Side-chain replacements in a minibinder against a Streptomyces primase/polymerase domain protein

The target is the DNA primase/polymerase bifunctional N-terminal domain-containing protein from Streptomyces.

Target sequence: MVGLEWMPPPGTVWAVEAGEYWDAVRVDRSLGLLALKELGDSAGPVIQDPWGKILYFLVPPGSTRDWDVEHTVPCGPSHYVGVPPLEAEEHSLHWVIPPGRGRGCTRPADLRRELLCVIRPRAVVPGGPTGTRAHEGGSLERAH

Starting minibinder sequence: SVQQYFDMAVSMFAKEMKKRGITDLDEVPDLVEEHRDDFPGFLDEPENKQAVIDAAKEWLKQQ

Computed backbone of the complex, before any changes:
Amino acid sequence: MVGLEWMPPPGTVWAVEAGEYWDAVRVDRSLGLLALKELGDSAGPVIQDPWGKILYFLVPPGSTRDWDVEHTVPCGPSHYVGVPPLEAEEHSLHWVIPPGRGRGCTRPADLRRELLCVIRPRAVVPGGPTGTRAHEGGSLERAH
Amino acid sequence: SVQQYFDMAVSMFAKEMKKRGITDLDEVPDLVEEHRDDFPGFLDEPENKQAVIDAAKEWLKQQ
């Protein structure tokens, strides 16, 4: 295992306790993929678990101590995360974004921001009024 | 695969039992239940949970 003490060798999956090398934020796959799309090049390493239908965003150690985002699970000390080998394929636990970036983990503030955006029932974007005019309703009933 | 998740879970409980100094087989079911959410879906299935309990007990006997 070259370079990373927490990376399993080929063909092996390890359960790694969060807290030393990184923390993780676990979120349902559908929401996590939306947040990942919004993060774009800002995203750090991401693990997908096809069985649980979840994503794990790796974040700096200690970042989840006061994590408060609904519908996500902070993974710090005492929580174990399944870590796939680099070559793992998509039918099993695997990397969506493998480690090896110069910056490393996803920044907690960026992750929080994008997760909150995708979790809210309707995103509120400056200049994007689409959800509230619901009138479609060019309905004449509103002609008071 | 099921085998991949099983092996990962058993490895985790072995590490945790070593860390906590657990030596009593009767403590294993409660330890597994405590961490059920670490492997969502997989350990929610009763058959998988029991298989992990049994394997963790076997690991402990070898210590």
């Amino acid at each position: 295992m070259v370079g990373l003490e927490w990376m399993p060798p080929p063909g092996t999956v390890w359960a790694v306790e969060a807290g030393e090398y990184w923390d993780a934020v676990r979120v349902d796959r559908s929401l996590g993929l939306l947040a990942l799309k919004e993060l774009g090049d800002s995203a750090g390493p991401v693990i997908q678990d096809p069985w649980g239908k979840i994503l794990y965003f790796l974040v700096p150690p200690g970042s989840t101590r006061d994590w408060d985002v609904e519908h996500t699970v902070p993974c710090g000390p005492s929580h174990y995360v399944g870590v796939p080998p680099l070559e793992a394929e998509e039918h099993s636990l695997h990397w969506v974004i493998p480690p090896g970036r110069g910056r490393g983990c996803t920044r907690p503030a960026d992750l929080r921001r994008e997760l909150l955006c995708v979790i809210r029932p309707r995103a509120v974007v400056p200049g994007g009024p689409t959800g509230t005019r619901a009138h479609e309703g060019g309905s004449l009933e509103r002609a008071h | 695969s099921v085998q991949q998740y099983f092996d990962m879970a058993v490895s985790m409980f072995a590490k945790e039992m070593k860390k906590r100094g657990i030596t009593d087989l009767d403590e294993v079911p409660d330890l597994v239940e405590e961490h059920r959410d670490d492997f969502p879906g997989f350990l929610d299935e009763p058959e998988n949970k029991q298989a992990v309990i049994d394997a963790a007990k076997e690991w402990l006997k070898q210590q």

All structures and effects on binding described here come from computation, not from measurement.

1. M12F replaces Met12 in the binder's first helix, where it rests against Ala15 and Tyr80 of the target. The variant is predicted to bind much worse, and the starting design remains the parent. No reliable binding pose emerges, which suggests that this version of the interface cannot accommodate a rigid ring in place of flexible methionine.

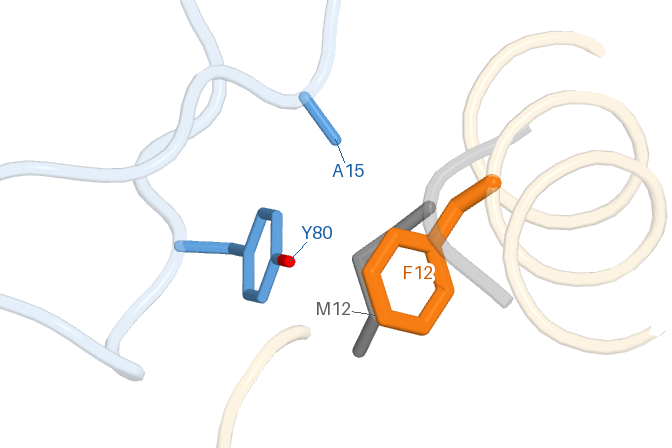
M12F is shown with the old side chain in gray, the new one in orange, and target residues Ala15 and Tyr80 in blue. Each close-up shows one of several predicted models, with close polar atoms joined by dashes; only those that persist from model to model count as bonds in the text.

2. P40V changes a proline in the binder's third helix that lies against target Arg26 and Ile54. The modelled interface deteriorates, and the replacement is dropped. Valine touches the same two residues, so the contacts do not explain the loss.

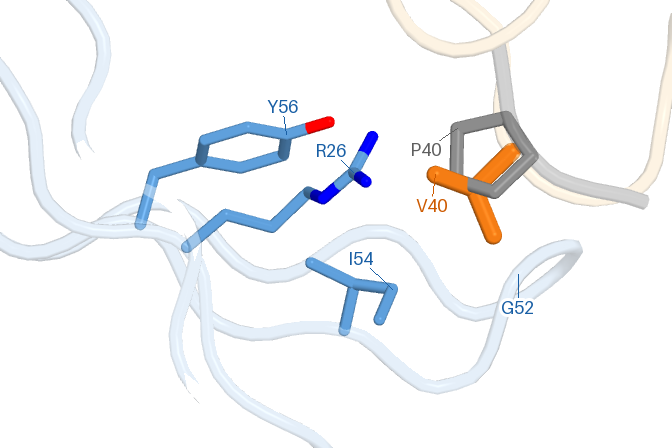
P40V is shown beside target Arg26, Gly52, Ile54 and Tyr56.

3. H35Y alters the binder's second helix, where His35 only grazes target Ser78. The replacement is predicted to improve binding, and this variant becomes the parent. Tyr35 packs against target Tyr80, and the meeting of two aromatic side chains probably outweighs the accompanying loss of a salt bridge between binder Asp37 and target Arg26.

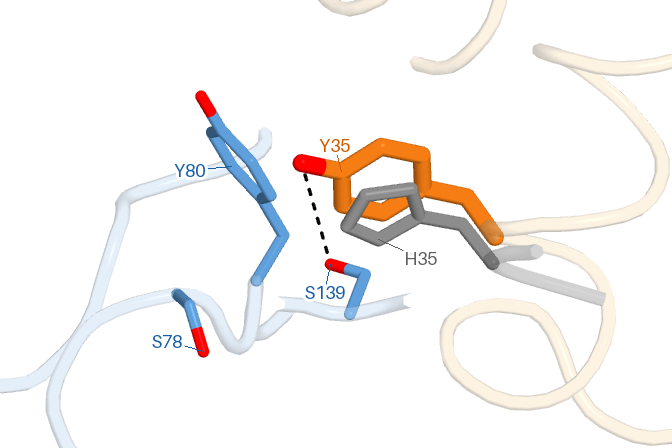
H35Y appears with target Ser78 and Tyr80.

4. M12F is now made in the parent carrying Tyr35, again removing a methionine that touches target Ala15 and Tyr80. The variant is predicted to bind better and is carried forward. Phe12 keeps both partners. Binder Ser1 gains a backbone hydrogen bond to target Ser92, binder Gln4 trades packing on target Val13 for packing and a hydrogen bond at Gly11, and binder Tyr5 loses its hold on target Asp49. Only H35Y separates this sequence from variant 1, so Tyr35 may help create a setting around Tyr80 that suits another ring.

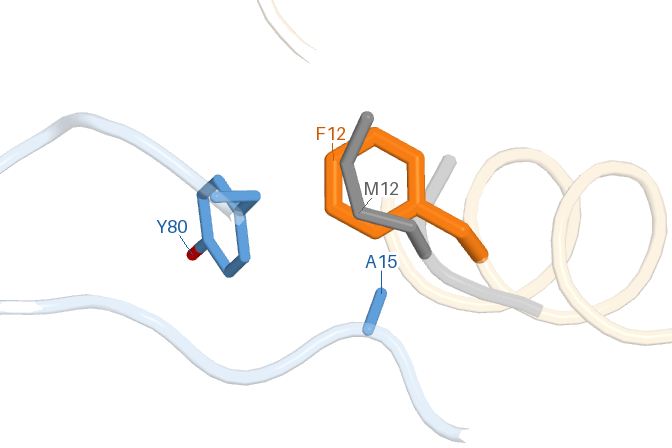
M12F is drawn next to target Ala15 and Tyr80.

5. M8K puts lysine in the binder's first helix, where Met8 lies across target Val13, Trp14 and Ala15. It is predicted to be severely damaging and is not kept. The binder can no longer be placed with confidence, plausibly because a charged group is costly to bury against this nonpolar stretch.

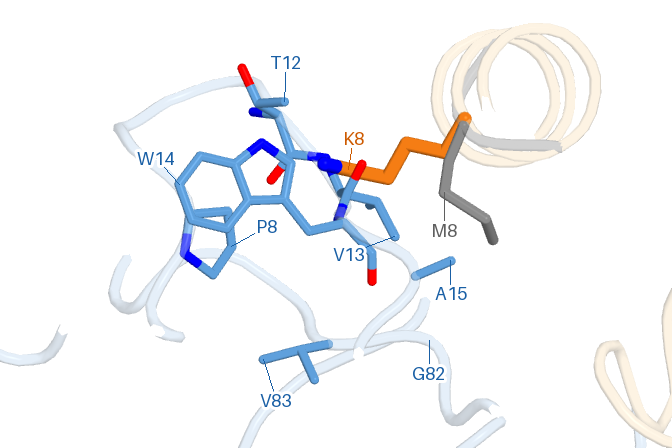
M8K is overlaid on the parent's pose, near target Val13, Trp14, Ala15 and Gly82.

6. D38T replaces Asp38 in the binder's second helix, which both touches target Tyr80 and hydrogen-bonds to its backbone. The modelled interface deteriorates sharply, so Asp38 stays. Threonine keeps the packing but not the hydrogen bond. Binder Tyr35, Phe39 and Pro40 lose contact with target Tyr80, Ala15 and Arg26, respectively, although binder Phe42 gains contact with target Trp51. The aspartate's bond may hold this whole region in register.

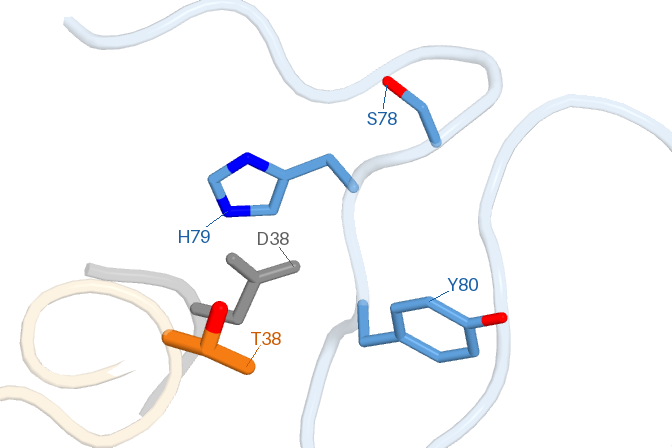
D38T is shown with target Ser78, His79 and Tyr80.

7. F12L exchanges the binder ring that meets target Ala15 and Tyr80 for a branched aliphatic side chain. This variant is predicted to bind far worse and is set aside. Leucine reaches both residues, but the pose shifts, and the contact changes at binder Ser1, Gln4 and Tyr5 seen in variant 4 are reversed. Hydrophobicity alone seems insufficient, perhaps because the shape of residue 12 sets how the first helix lies.

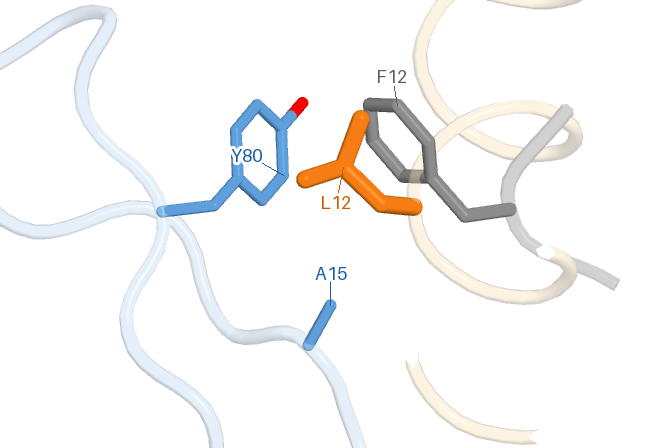
F12L appears alongside target Ala15 and Tyr80.

8. P40V is made in the parent containing M12F+H35Y, where binder Pro40 still contacts target Arg26 and Ile54. The replacement is predicted to be advantageous, giving a new parent. Val40 keeps Arg26 and gives up Ile54, while binder Asp38 gains packing against target His79. Removing proline's backbone constraint may let the nearby segment settle. The contrast with variant 2 shows that the benefit depends on one or both of the inherited replacements.

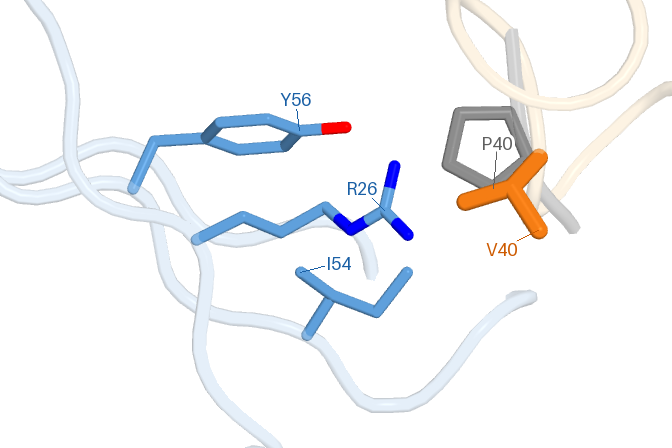
P40V is drawn with target Arg26, Ile54 and Tyr56.

9. F39W enlarges Phe39, which sits in the loop between the binder's second and third helices and touches target Ala15 and Tyr80. It is predicted to impair binding greatly, and the parent is unchanged. No dependable pose is found. The larger indole probably lacks room on a patch already shared with binder Phe12.

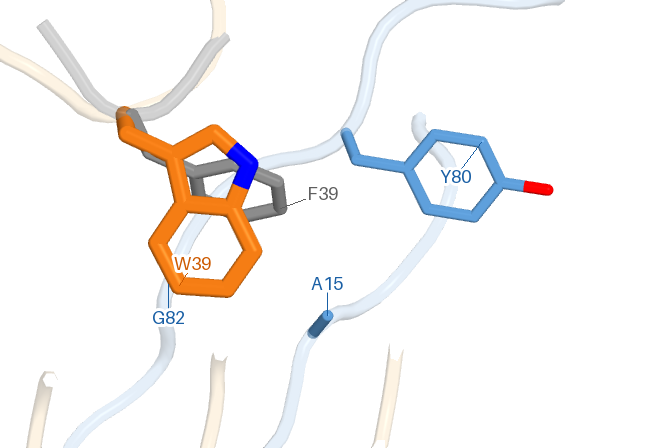
F39W is superimposed on the parent's pose beside target Ala15, Tyr80 and Gly82.

10. Y35F removes the hydroxyl from binder Tyr35, which leans on target Tyr80. The change is predicted to be tolerated, with essentially no gain or loss, so the parent keeps tyrosine. Phe35 makes the same contact, implying that the ring does the useful work and the hydroxyl adds little.

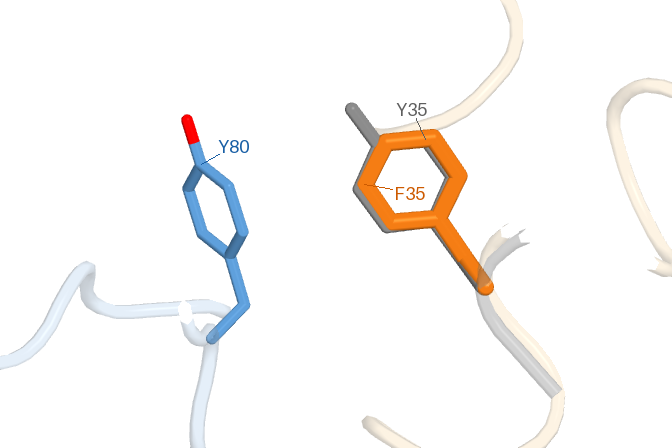
Y35F is shown next to target Tyr80.

11. V40L lengthens the side chain in the binder's third helix that rests on target Arg26. The variant is predicted to bind much worse, and valine is retained. Leucine contacts target Ile54 instead of Arg26. Its longer reach may fit poorly where compact valine can stay against the arginine.

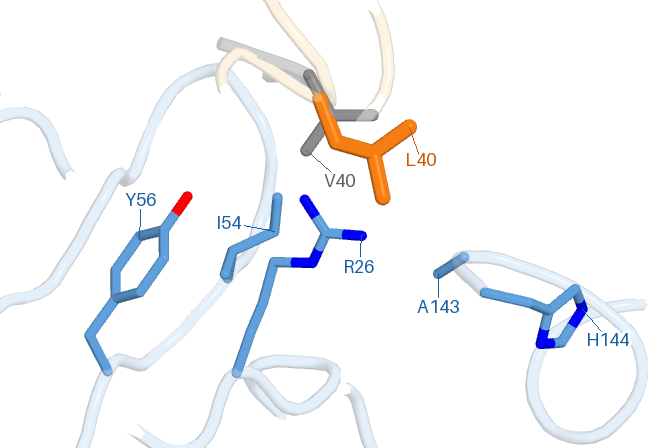
V40L appears with target Arg26, Ile54 and Tyr56.

12. M8W introduces tryptophan where binder Met8 covers target Val13, Trp14 and Ala15. The modelled interface deteriorates badly, and Met8 is kept. The variant has no well-defined placement on the target. Taken with M8K, this suggests that the site needs a side chain that is slender as well as nonpolar.

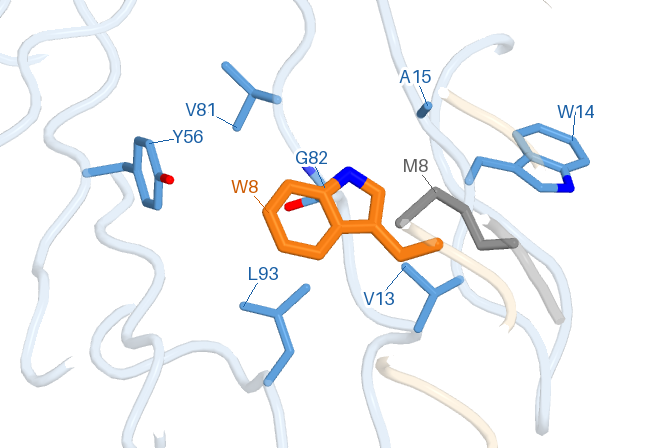
M8W is shown among target Val13, Trp14, Ala15, Tyr56 and Leu93.

13. D38H replaces the binder aspartate that now packs against target His79 and Tyr80 while hydrogen-bonding to the Tyr80 backbone. It is predicted to be highly damaging and is discarded. There is no trustworthy pose from which to read contacts, but histidine, like threonine, probably cannot reproduce the bonding geometry of the small carboxylate.

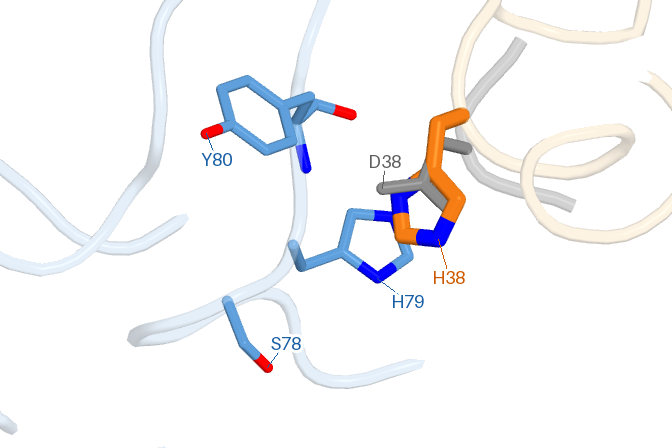
D38H is laid onto the parent's pose with target Ser78, His79 and Tyr80.

14. Y35D places a short, acidic side chain where binder Tyr35 meets target Tyr80. The variant is predicted to bind far worse, leaving the parent as it is. Asp35 makes no consistent contact with the target, and the binder adopts a different pose. Since phenylalanine is tolerated here, the likely cause is the loss of a broad nonpolar ring, perhaps compounded by the new charge.

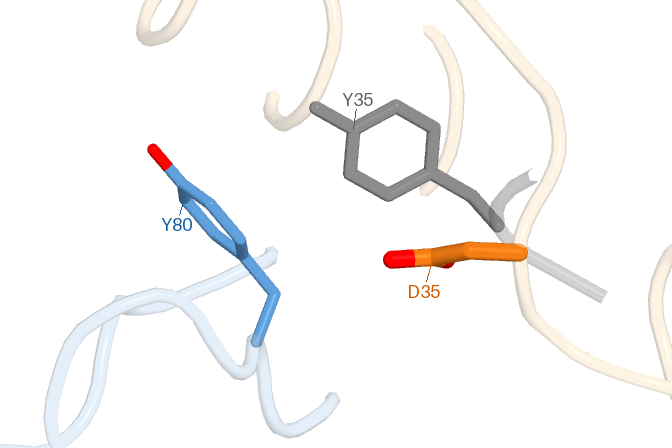
Y35D is drawn with target Tyr80.

15. F12V shortens binder Phe12, which spans target Ala15 and Tyr80. The replacement is predicted to impair binding strongly and is not adopted. Valine retains only Tyr80. Binder Met8 gains contact with target Gly82 and binder Glu16 hydrogen-bonds to Tyr80, but binder Ser1 loses its bond to Ser92, Asp38 its packing on Tyr80, and Phe39 its contact with Ala15. Valine appears too small to fill the space over Ala15.

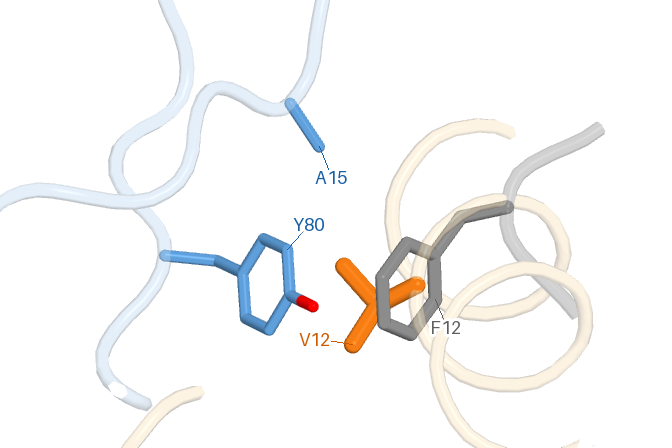
V12 of the F12V variant is shown near target Ala15 and Tyr80.

16. S1Y changes the binder's N-terminal serine, whose backbone hydrogen-bonds to target Ser92. The modelled interface deteriorates markedly, so serine stays. Tyr1 touches target Trp51, His91 and Ser92, but the hydrogen bond is gone. Fitting the ring may pull the terminus out of position, at a cost that the added packing does not repay.

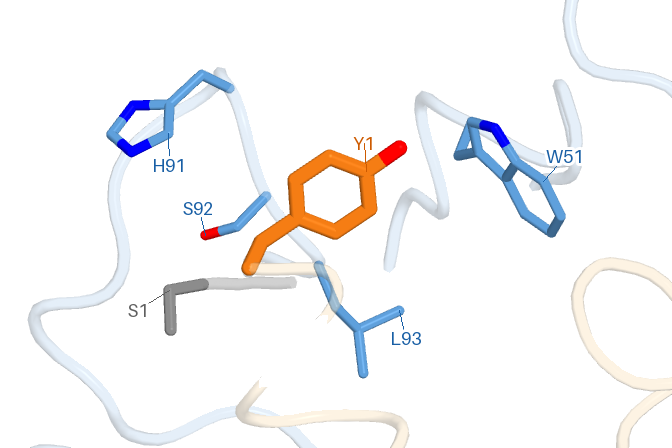
S1Y appears with target Trp51, His91, Ser92 and Leu93.

17. F12W puts a larger aromatic group in place of binder Phe12, against target Ala15 and Tyr80. The variant is predicted to bind much worse and is rejected. It yields no convincing pose, so the indole probably exceeds the space that phenylalanine fills.

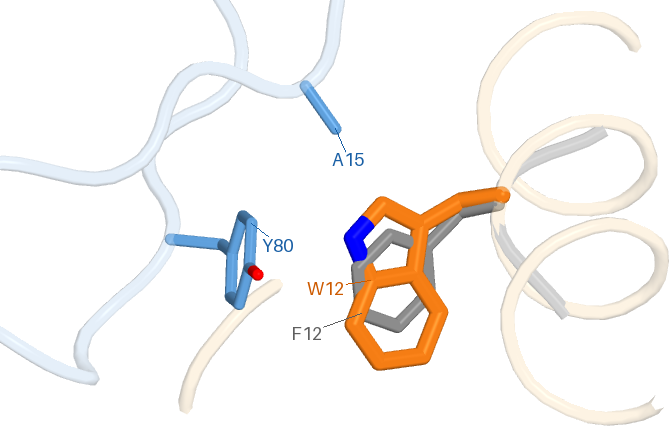
F12W is overlaid on the parent's pose next to target Ala15 and Tyr80.

The best design is variant 8, M12F+H35Y+P40V, which has a confidently modelled interface and is predicted to bind far better than the starting design.

Final sequence: SVQQYFDMAVSFFAKEMKKRGITDLDEVPDLVEEYRDDFVGFLDEPENKQAVIDAAKEWLKQQ

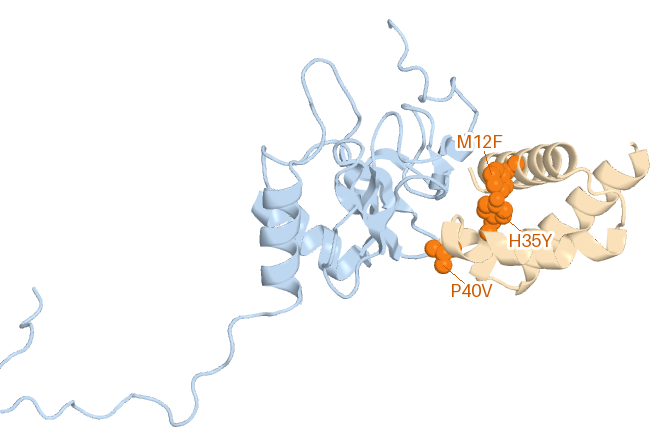
The whole final complex is shown with the target in pale blue, the binder in pale orange, and the side chains changed by M12F+H35Y+P40V as orange spheres.

The predictions favor a binder that gathers aromatic rings around target Tyr80: phenylalanine at positions 12 and 39, both also reaching target Ala15, and tyrosine or phenylalanine at 35. Beside this cluster, they favor slender, nonpolar Met8 over target residues Val13 to Ala15, Asp38 for its hydrogen bond to the Tyr80 backbone, and compact Val40 against target Arg26. A small serine at position 1 preserves the backbone bond to target Ser92. In the final model, binder Val2, Tyr5 and Phe42 also pack around target Trp51, Gln4 bonds to target Gly11, and Asp37 again forms its salt bridge with Arg26, although no variant tests these positions.

The predictions disfavor tryptophan at binder positions 8, 12 and 39, lysine at 8, aspartate at 35, leucine or valine at 12, threonine or histidine at 38, leucine at 40 and tyrosine at 1. They also favor particular combinations: Phe12 is predicted to help once Tyr35 is present, and Val40 once both are, although each is damaging when placed alone in the starting design.